The starting design was an 84-residue helical minibinder modeled against a Pseudomonadota protein annotated as a cytochrome P450, of which the target sequence may be a single domain. All structures here were computed, so every effect on binding is a prediction rather than a measurement.

Target sequence: MNELEEVKTCEAQLRLAMLSSDVEGLSALIDEGLVFTGPDGSVLGKAQDLSAHQSGLLKLERLDVLSCDLHRVENMVFTTTKAKLVGRFGDMRIDGIHAYTRLWSRASGQWQVVAGQVGRIA

Starting design: SKPTELEYLVEGLMYLGPYQYPAGSEGNREAILNFLRALKKRVSPETVEEMIKIYRERAEEFREAGDEEAAELYEAMIRVLEES

Here is the predicted structure of the unmutated complex.
């Protein structure tokens, strides 16, 4: 479907922005009301997520997509992206297979992430 | 027949992301509940009712299997969906 293809493109754009710490690109893809839960259980909003990239607190060296499953929820799209991640979040080393779970909404006029979480799965 | 899209979302929250690693941790619980709060704000009351029905069935299944921790997590998820 057209919406699922659009969100696949957004997932790819988000990946590239995360890898390059492209704060402006990330800001375009993230809703002002973002609720994101990181691998340590901490909850970040949009400003905190962008700041982690801008400050270098979060630095991803690899984000190799293994799979991306997409499902509709009303006018939104729920995604689960499995990827090999290598990098650092503060003092925490990131090295393993992780799953990002995201809720994408087009309510703002463009696809933006409104909720998300990430966790290590292998 | 294949699970509905809503059933895939329900299962994805439980079997991927923070719940699986480490299982049952307080961080994983909060991640699931926070995601549900954000989702609830953006879906119809009919979708919320359907999610509650699915989660209630799952809680019963886990309780019957003796997995009280999983059953209680599903019950907490229901309470989030029922919040005003």
């Amino acid at each position: 479907m057209n919406e699922l293809e659009e969100v696949k493109t957004c997932e790819a754009q988000l990946r590239l922005a995360m890898l390059s710490s492209d704060v402006e690109g990330l800001s375009a893809l993230i809703d002002e009301g973002l609720v994101f839960t990181g691998p340590d259980g901490s909850v970040l909003g949009k400003a905190q997520d962008l700041s982690a990239h801008q400050s270098g607190l979060l630095k991803l060296e690899r984000l190799d997509v293994l799979s991306c499953d997409l499902h509709r929820v009303e006018n939104m799209v729920f995604t689960t992206t499995k990827a090999k991640l290598v990098g650092r979040f503060g003092d925490m080393r990131i090295d393993g297979i992780h799953a990002y779970t995201r809720l994408w909404s087009r309510a703002s006029g463009q696809w933006q992430v409104v909720a998300g979480q990430v966790g290590r799965i292998a | 027949s294949k699970p509905t899209e809503l059933e895939y979302l329900v299962e994805g929250l439980m079997y991927l992301g923070p719940y699986q690693y480490p299982a049952g941790s307080e961080g994983n619980r909060e991640a699931i509940l926070n995601f549900l709060r954000a989702l609830k704000k953006r879906v119809s009351p009919e979708t919320v009712e359907e999610m509650i029905k699915i989660y209630r069935e799952r809680a019963e299944e886990f309780r019957e299997a003796g997995d009280e921790e999983a059953a209680e997590l599903y019950e907490a998820m229901i309470r989030v969906l029922e919040e005003s």

The binder laid its first two helices across the target's strands. From helix 1, Leu9 met target Val73 and Phe78, and Leu16 met target Thr80 and Ala99. Helix 2 set Ala31 against target Thr37 and Gln117, and Phe35 into a broad patch that included target Phe78, Leu103, Ala115 and Gly116. Further along, binder Ser44 and Thr47 hydrogen-bonded to Glu74 in a target loop.

## Variant 1: A31G, S44T

With A31G and S44T, predicted affinity increased over the starting design. Binder Thr44 kept serine's hydrogen bonds to target Glu74 and added packing against it. Binder Gly31 only grazed target Thr37 and Gln117, and binder Asn28 gained a backbone hydrogen bond to that glutamine, perhaps because losing the methyl let helix 2 settle closer. Neither edit could be credited alone. Both were carried forward into the reference, the best design so far.

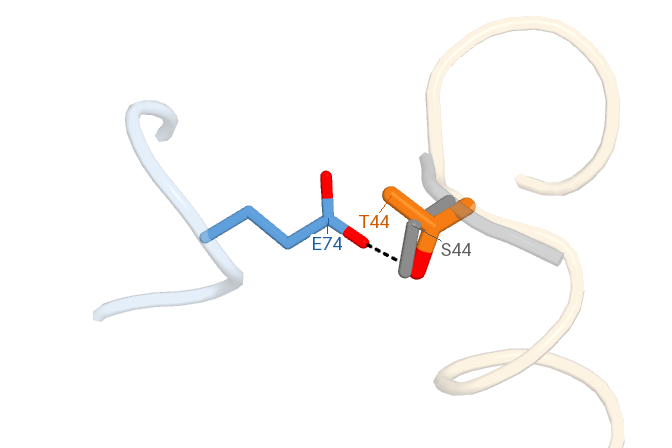
S44T beside target Glu74, with the old side chain in gray, the new one in orange and the target in blue. Each close-up shows one of several predicted models, with close polar atoms joined by dashes; only those that persist from model to model count as bonds in the text.

## Variant 2: I32L, T47N

Predicted affinity decreased from the reference with I32L and T47N. Binder Leu32 lacked the backbone hydrogen bond that Ile32 had made to target Gln117, whereas binder Asn47 still bonded to target Glu74. Helix 1 also lost contacts, suggesting effects beyond the edited sites.

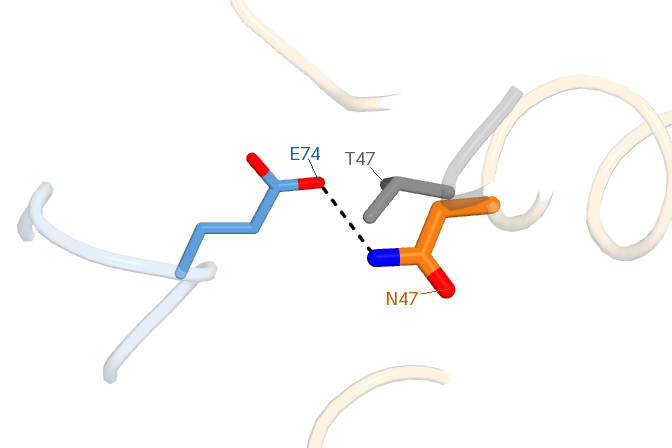
T47N beside target Glu74.

## Variant 3: Y21W, G31Q

Combining Y21W and G31Q decreased predicted affinity. Binder Tyr21 had hydrogen-bonded to target Lys82 and touched Ile121, while tryptophan rested on target Arg120. Binder Gln31 bonded to the target backbone at Thr37, Gly38 and Val118, but binder Asn28, Ile32 and Asn34 lost their hydrogen bonds to the target. The longer side chain may have gained its contacts at its neighbors' expense.

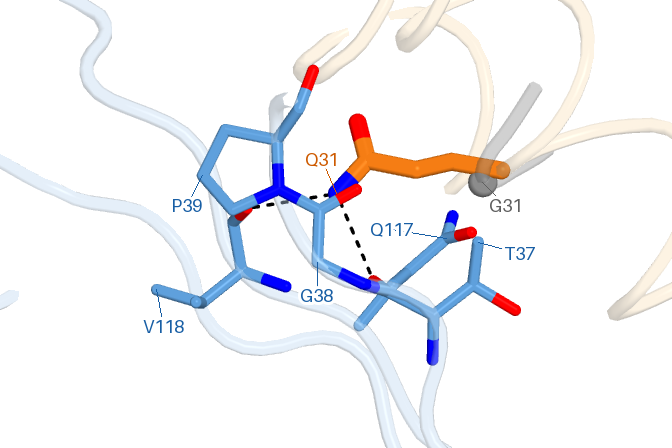
G31Q among target Thr37, Gly38, Gln117 and Val118.

## Variant 4: E30N, G31Q, F35L

E30N, G31Q and F35L together lowered predicted affinity. Of the broad patch under binder Phe35, the smaller leucine reached only target Phe78 and Ala115. Binder Gln31 again bonded to the target backbone and binder Asn30 met target Gly41, but these gains apparently did not offset the lost packing.

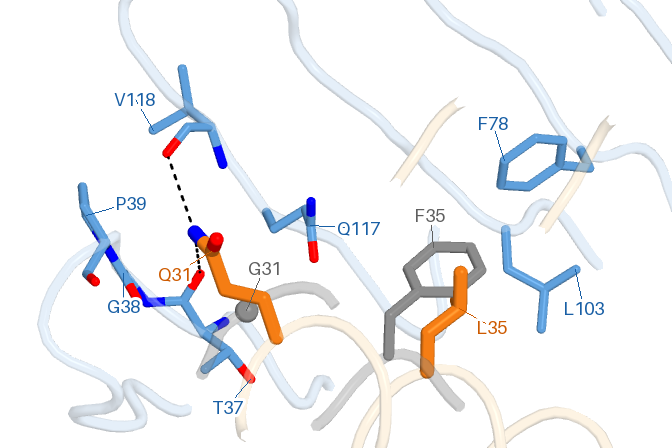
F35L and G31Q with target Thr37, Phe78, Leu103 and Gln117.

## Variant 5: G31Q, V43A, T47N

G31Q, V43A and T47N brought a large decrease in predicted affinity. In the reference, binder Val43 and Thr47 both engaged target Glu74, and binder Gly31 lay near target Thr37. The variant could not be placed reliably, so its contacts offered no explanation.

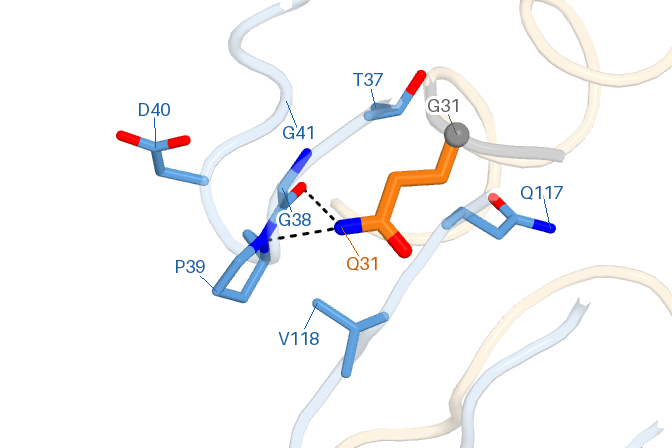
G31Q near target Thr37, Gly38 and Gln117.

## Variant 6: F35L, L39N, V43A

After F35L, L39N and V43A, predicted affinity fell sharply. Binder Phe35 and Leu39 had both covered target Leu103, and binder Val43 had leaned on target Glu74. Each edit removed nonpolar surface, a plausible cause, though no dependable bound arrangement emerged to confirm it.

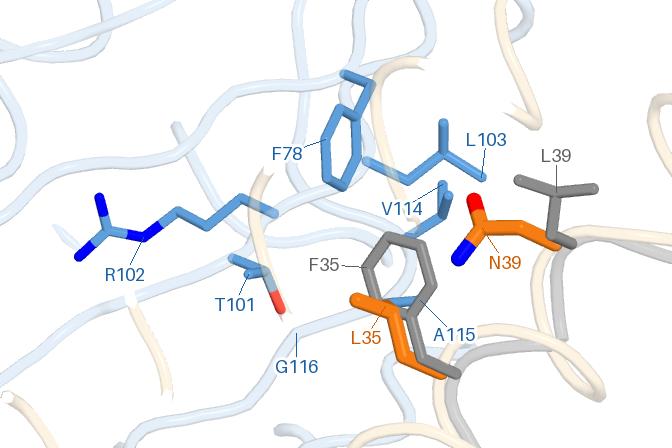
F35L and L39N laid onto the reference pose, near target Phe78, Leu103 and Ala115.

## Variant 7: L13E, V43L

The pair L13E and V43L greatly decreased predicted affinity. Binder Leu13 had rested against target Phe78, but glutamate found no stable partner, as might be expected of a charge beside an aromatic ring. Other helix 1 contacts were lost too, although binder Tyr8 gained a hydrogen bond to target Asp69. Binder Leu43 preserved the contact with target Glu74.

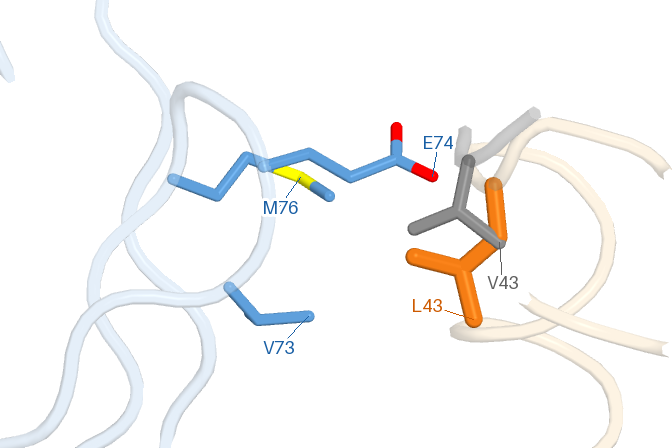
V43L beside target Val73, Glu74 and Met76.

## Variant 8: G27N, L39R

With G27N and L39R, predicted affinity dropped steeply. Binder Gly27 had skimmed the target from Thr37 to Gly41, and binder Leu39 had met target Leu103. Crowding at the first site or a charge at the second could have been responsible, but the variant's placement was too uncertain to tell.

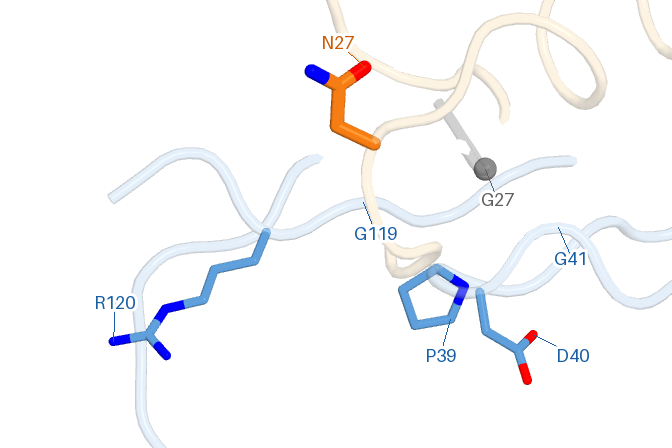
G27N laid onto the reference pose, near target Pro39, Asp40 and Gly41.

## Variant 9: Y21A, F35W

Y21A with F35W produced a large decrease in predicted affinity. Binder Ala21 lost tyrosine's hold on target Lys82 and Ile121. Binder Trp35 stayed in the central patch but no longer reached target Thr101 or Arg102, and binder Leu13 came off target Phe78. The larger ring may have fitted less well.

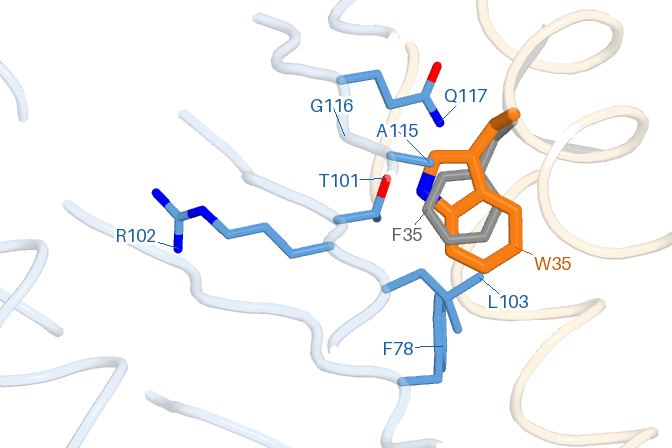
F35W among target Phe78, Thr101, Leu103 and Gly116.

## Variant 10: L13G, R42K

When L13G and R42K were introduced, predicted affinity decreased markedly. Binder Gly13 had no side chain to cover target Phe78. Binder Lys42 touched target Leu103 and Val114 but lost arginine's salt bridge to target Asp31 and its contact with target Met76. Keeping the positive charge did not preserve the ion pair here.

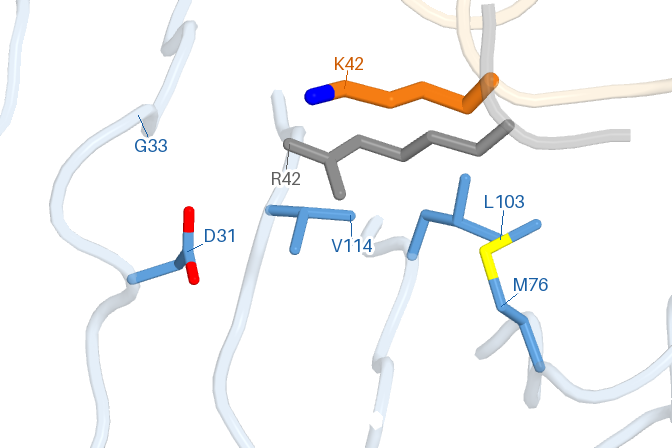
R42K with target Asp31, Met76, Leu103 and Val114.

## Variant 11: G31A, N34R

G31A and N34R decreased predicted affinity. Binder Ala31 pressed against target Thr37, while binder Arg34 kept a hydrogen bond to that threonine and also reached target Val35 and Val43. However, the binder shifted, and its Leu13, Tyr15 and Tyr21 each lost a contact, which may have outweighed the gains.

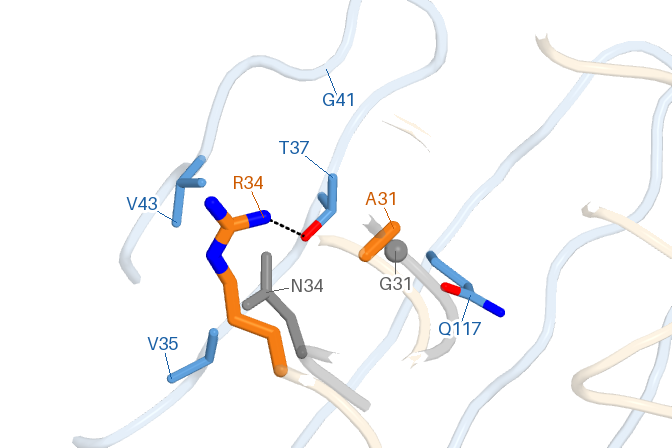
N34R and G31A near target Val35, Thr37 and Val43.

## Variant 12: F35W, R42L

With F35W and R42L, the decrease in predicted affinity was large. Binder Trp35 kept target Phe78 and Gly116 and reached Gln117, but left the rest of phenylalanine's patch. Binder Leu42 retained nonpolar contact with target Met76 and Val114 but could not pair with target Asp31. Either loss could have contributed.

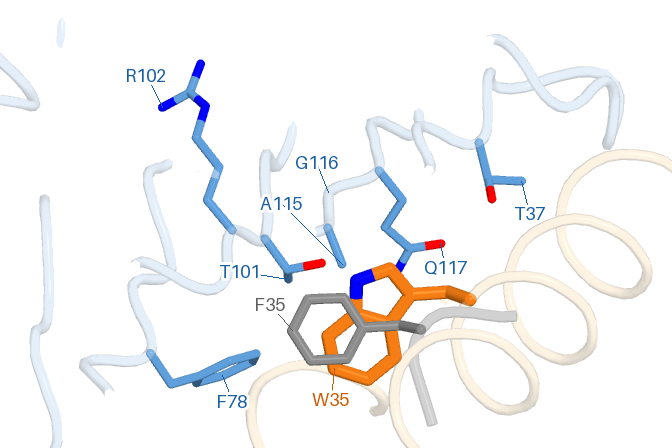
F35W with target Phe78, Ala115, Gly116 and Gln117.

## Variant 13: G31A, N34R, T44S

G31A, N34R and T44S reduced predicted affinity. Binder Ala31 and Arg34 made the same contacts as in variant 11, and binder Ser44 kept its hydrogen bonds to target Glu74 without threonine's packing. The backbone bond from binder Asn28 to target Gln117 also disappeared, so gains from variant 1 were undone.

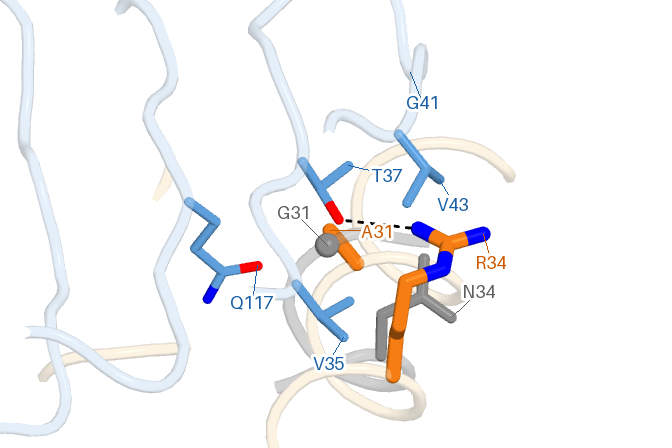
N34R and G31A beside target Val35, Thr37, Val43 and Gln117.

## Variant 14: N28G, G31E

Under N28G and G31E, predicted affinity went down. Binder Gly28 lost the backbone bond to target Gln117, while binder Glu31 lay against target Thr37 and Gln117. The binder moved and its Tyr15 and Leu16 lost contacts, again suggesting that bulk at position 31 disturbed the wider fit.

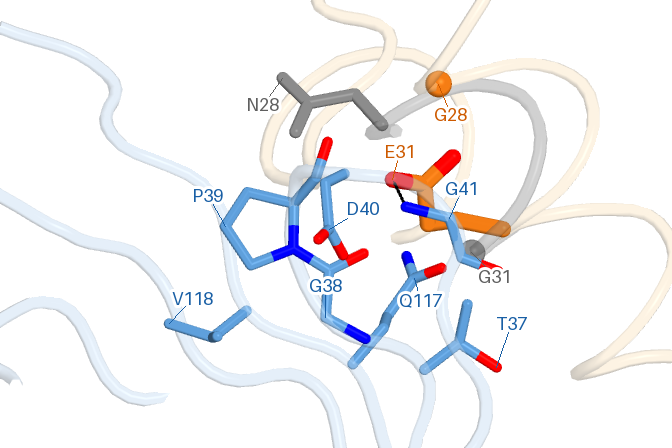
G31E and N28G near target Thr37, Gly38 and Gln117.

## Variant 15: L9Y, L13I

L9Y and L13I led to a decrease in predicted affinity. Both binder leucines had lain against target Phe78. Binder Tyr9 now only brushed target His71, and the beta-branched Ile13 scarcely reached the target's Phe78 ring. Side-chain shape therefore seemed to matter here as well as hydrophobicity.

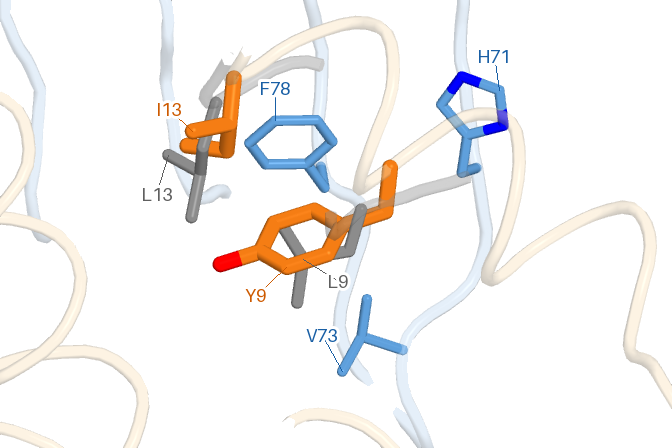
L9Y and L13I with target His71, Val73 and Phe78.

## Variant 16: Y8R, F35P, R42Q

Y8R, F35P and R42Q strongly decreased predicted affinity. Binder Arg8 still met target His71, but binder Pro35 left the central patch for target Thr37 and Gln117. Lacking a backbone amide hydrogen, proline may also have strained helix 2. The binder's neutral Gln42 lost the salt bridge to target Asp31.

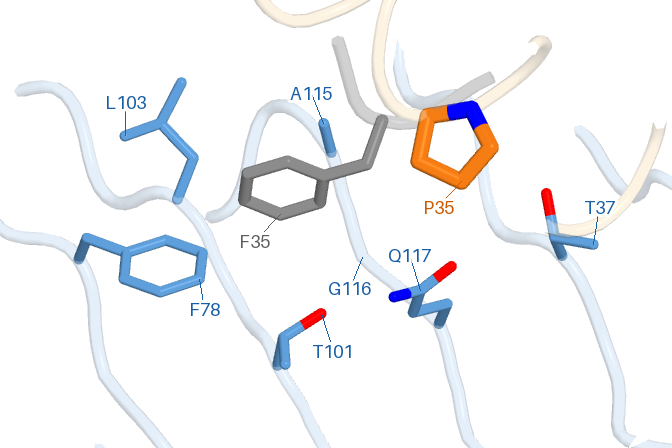
F35P among target Thr37, Phe78, Leu103 and Gln117.

## Variant 17: Y15V, E30K, D67S

Y15V, E30K and D67S increased predicted affinity. Binder Val15 kept tyrosine's contact with target Lys82 and exchanged target Thr80 for Ile121, a suitable partner for a small nonpolar side chain. Binder Lys30 rested on target Gly41, whereas glutamate had only grazed target Thr37. Binder position 67 had no lasting target contact before or after. The individual effects were not separated, and all three edits were carried forward.

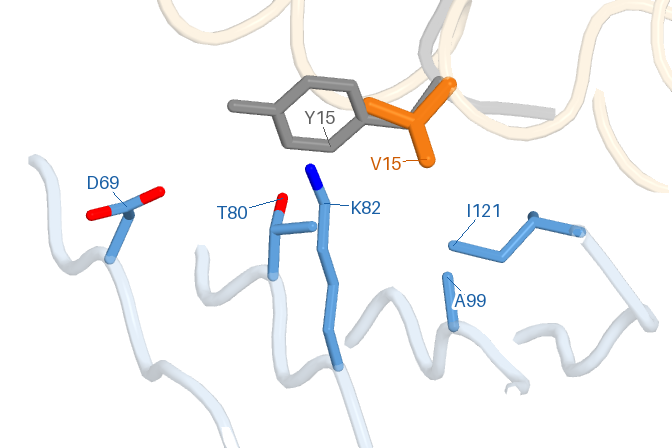
Y15V near target Thr80, Lys82 and Ile121.

## The final design and the target's preferences

Variant 17 was the best design overall, carrying Y15V, E30K, A31G, S44T and D67S. Its predicted affinity was far above that of the start, and its interface was modeled with confidence.

Final design: SKPTELEYLVEGLMVLGPYQYPAGSEGNRKGILNFLRALKKRVTPETVEEMIKIYRERAEEFREAGSEEAAELYEAMIRVLEES

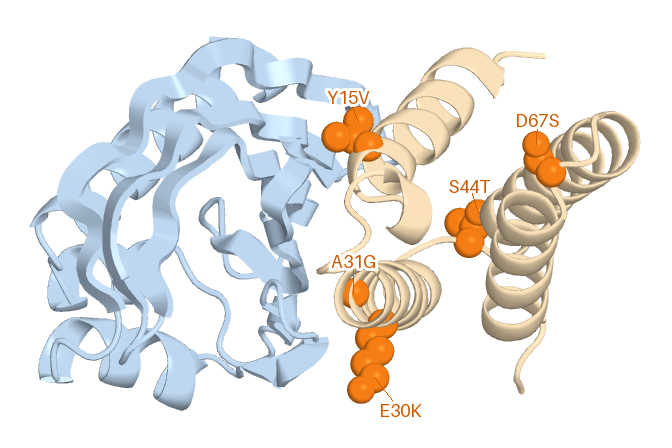
The final complex, with the target in pale blue, the binder in pale orange and side chains that differ from the start as orange spheres.

The predictions favored a nonpolar core in which binder Phe35 spanned the patch from target Phe78 to Gly116, binder Leu9 and Leu13 met Phe78, and binder Leu39 covered target Leu103. Around it, they favored binder Arg42 for the salt bridge to target Asp31, and binder Val43, Thr44 and Thr47 for packing and hydrogen bonding at target Glu74. Glycine at binder position 31 went with hydrogen bonds from binder Asn28 and Ile32 to target Gln117 and from binder Asn34 to target Thr37. The binder's aliphatic Val15 and Leu16 extended the packing toward target Ile121 and Ala99.

Because edits always came in groups, the features to avoid were inferred from combinations. The predictions disfavored a smaller or larger residue at binder position 35, replacement of Arg42, charged, polar or differently shaped substitutes for the core leucines, and added bulk at binder positions 27 and 31, even when a larger residue at 31 made new contacts of its own.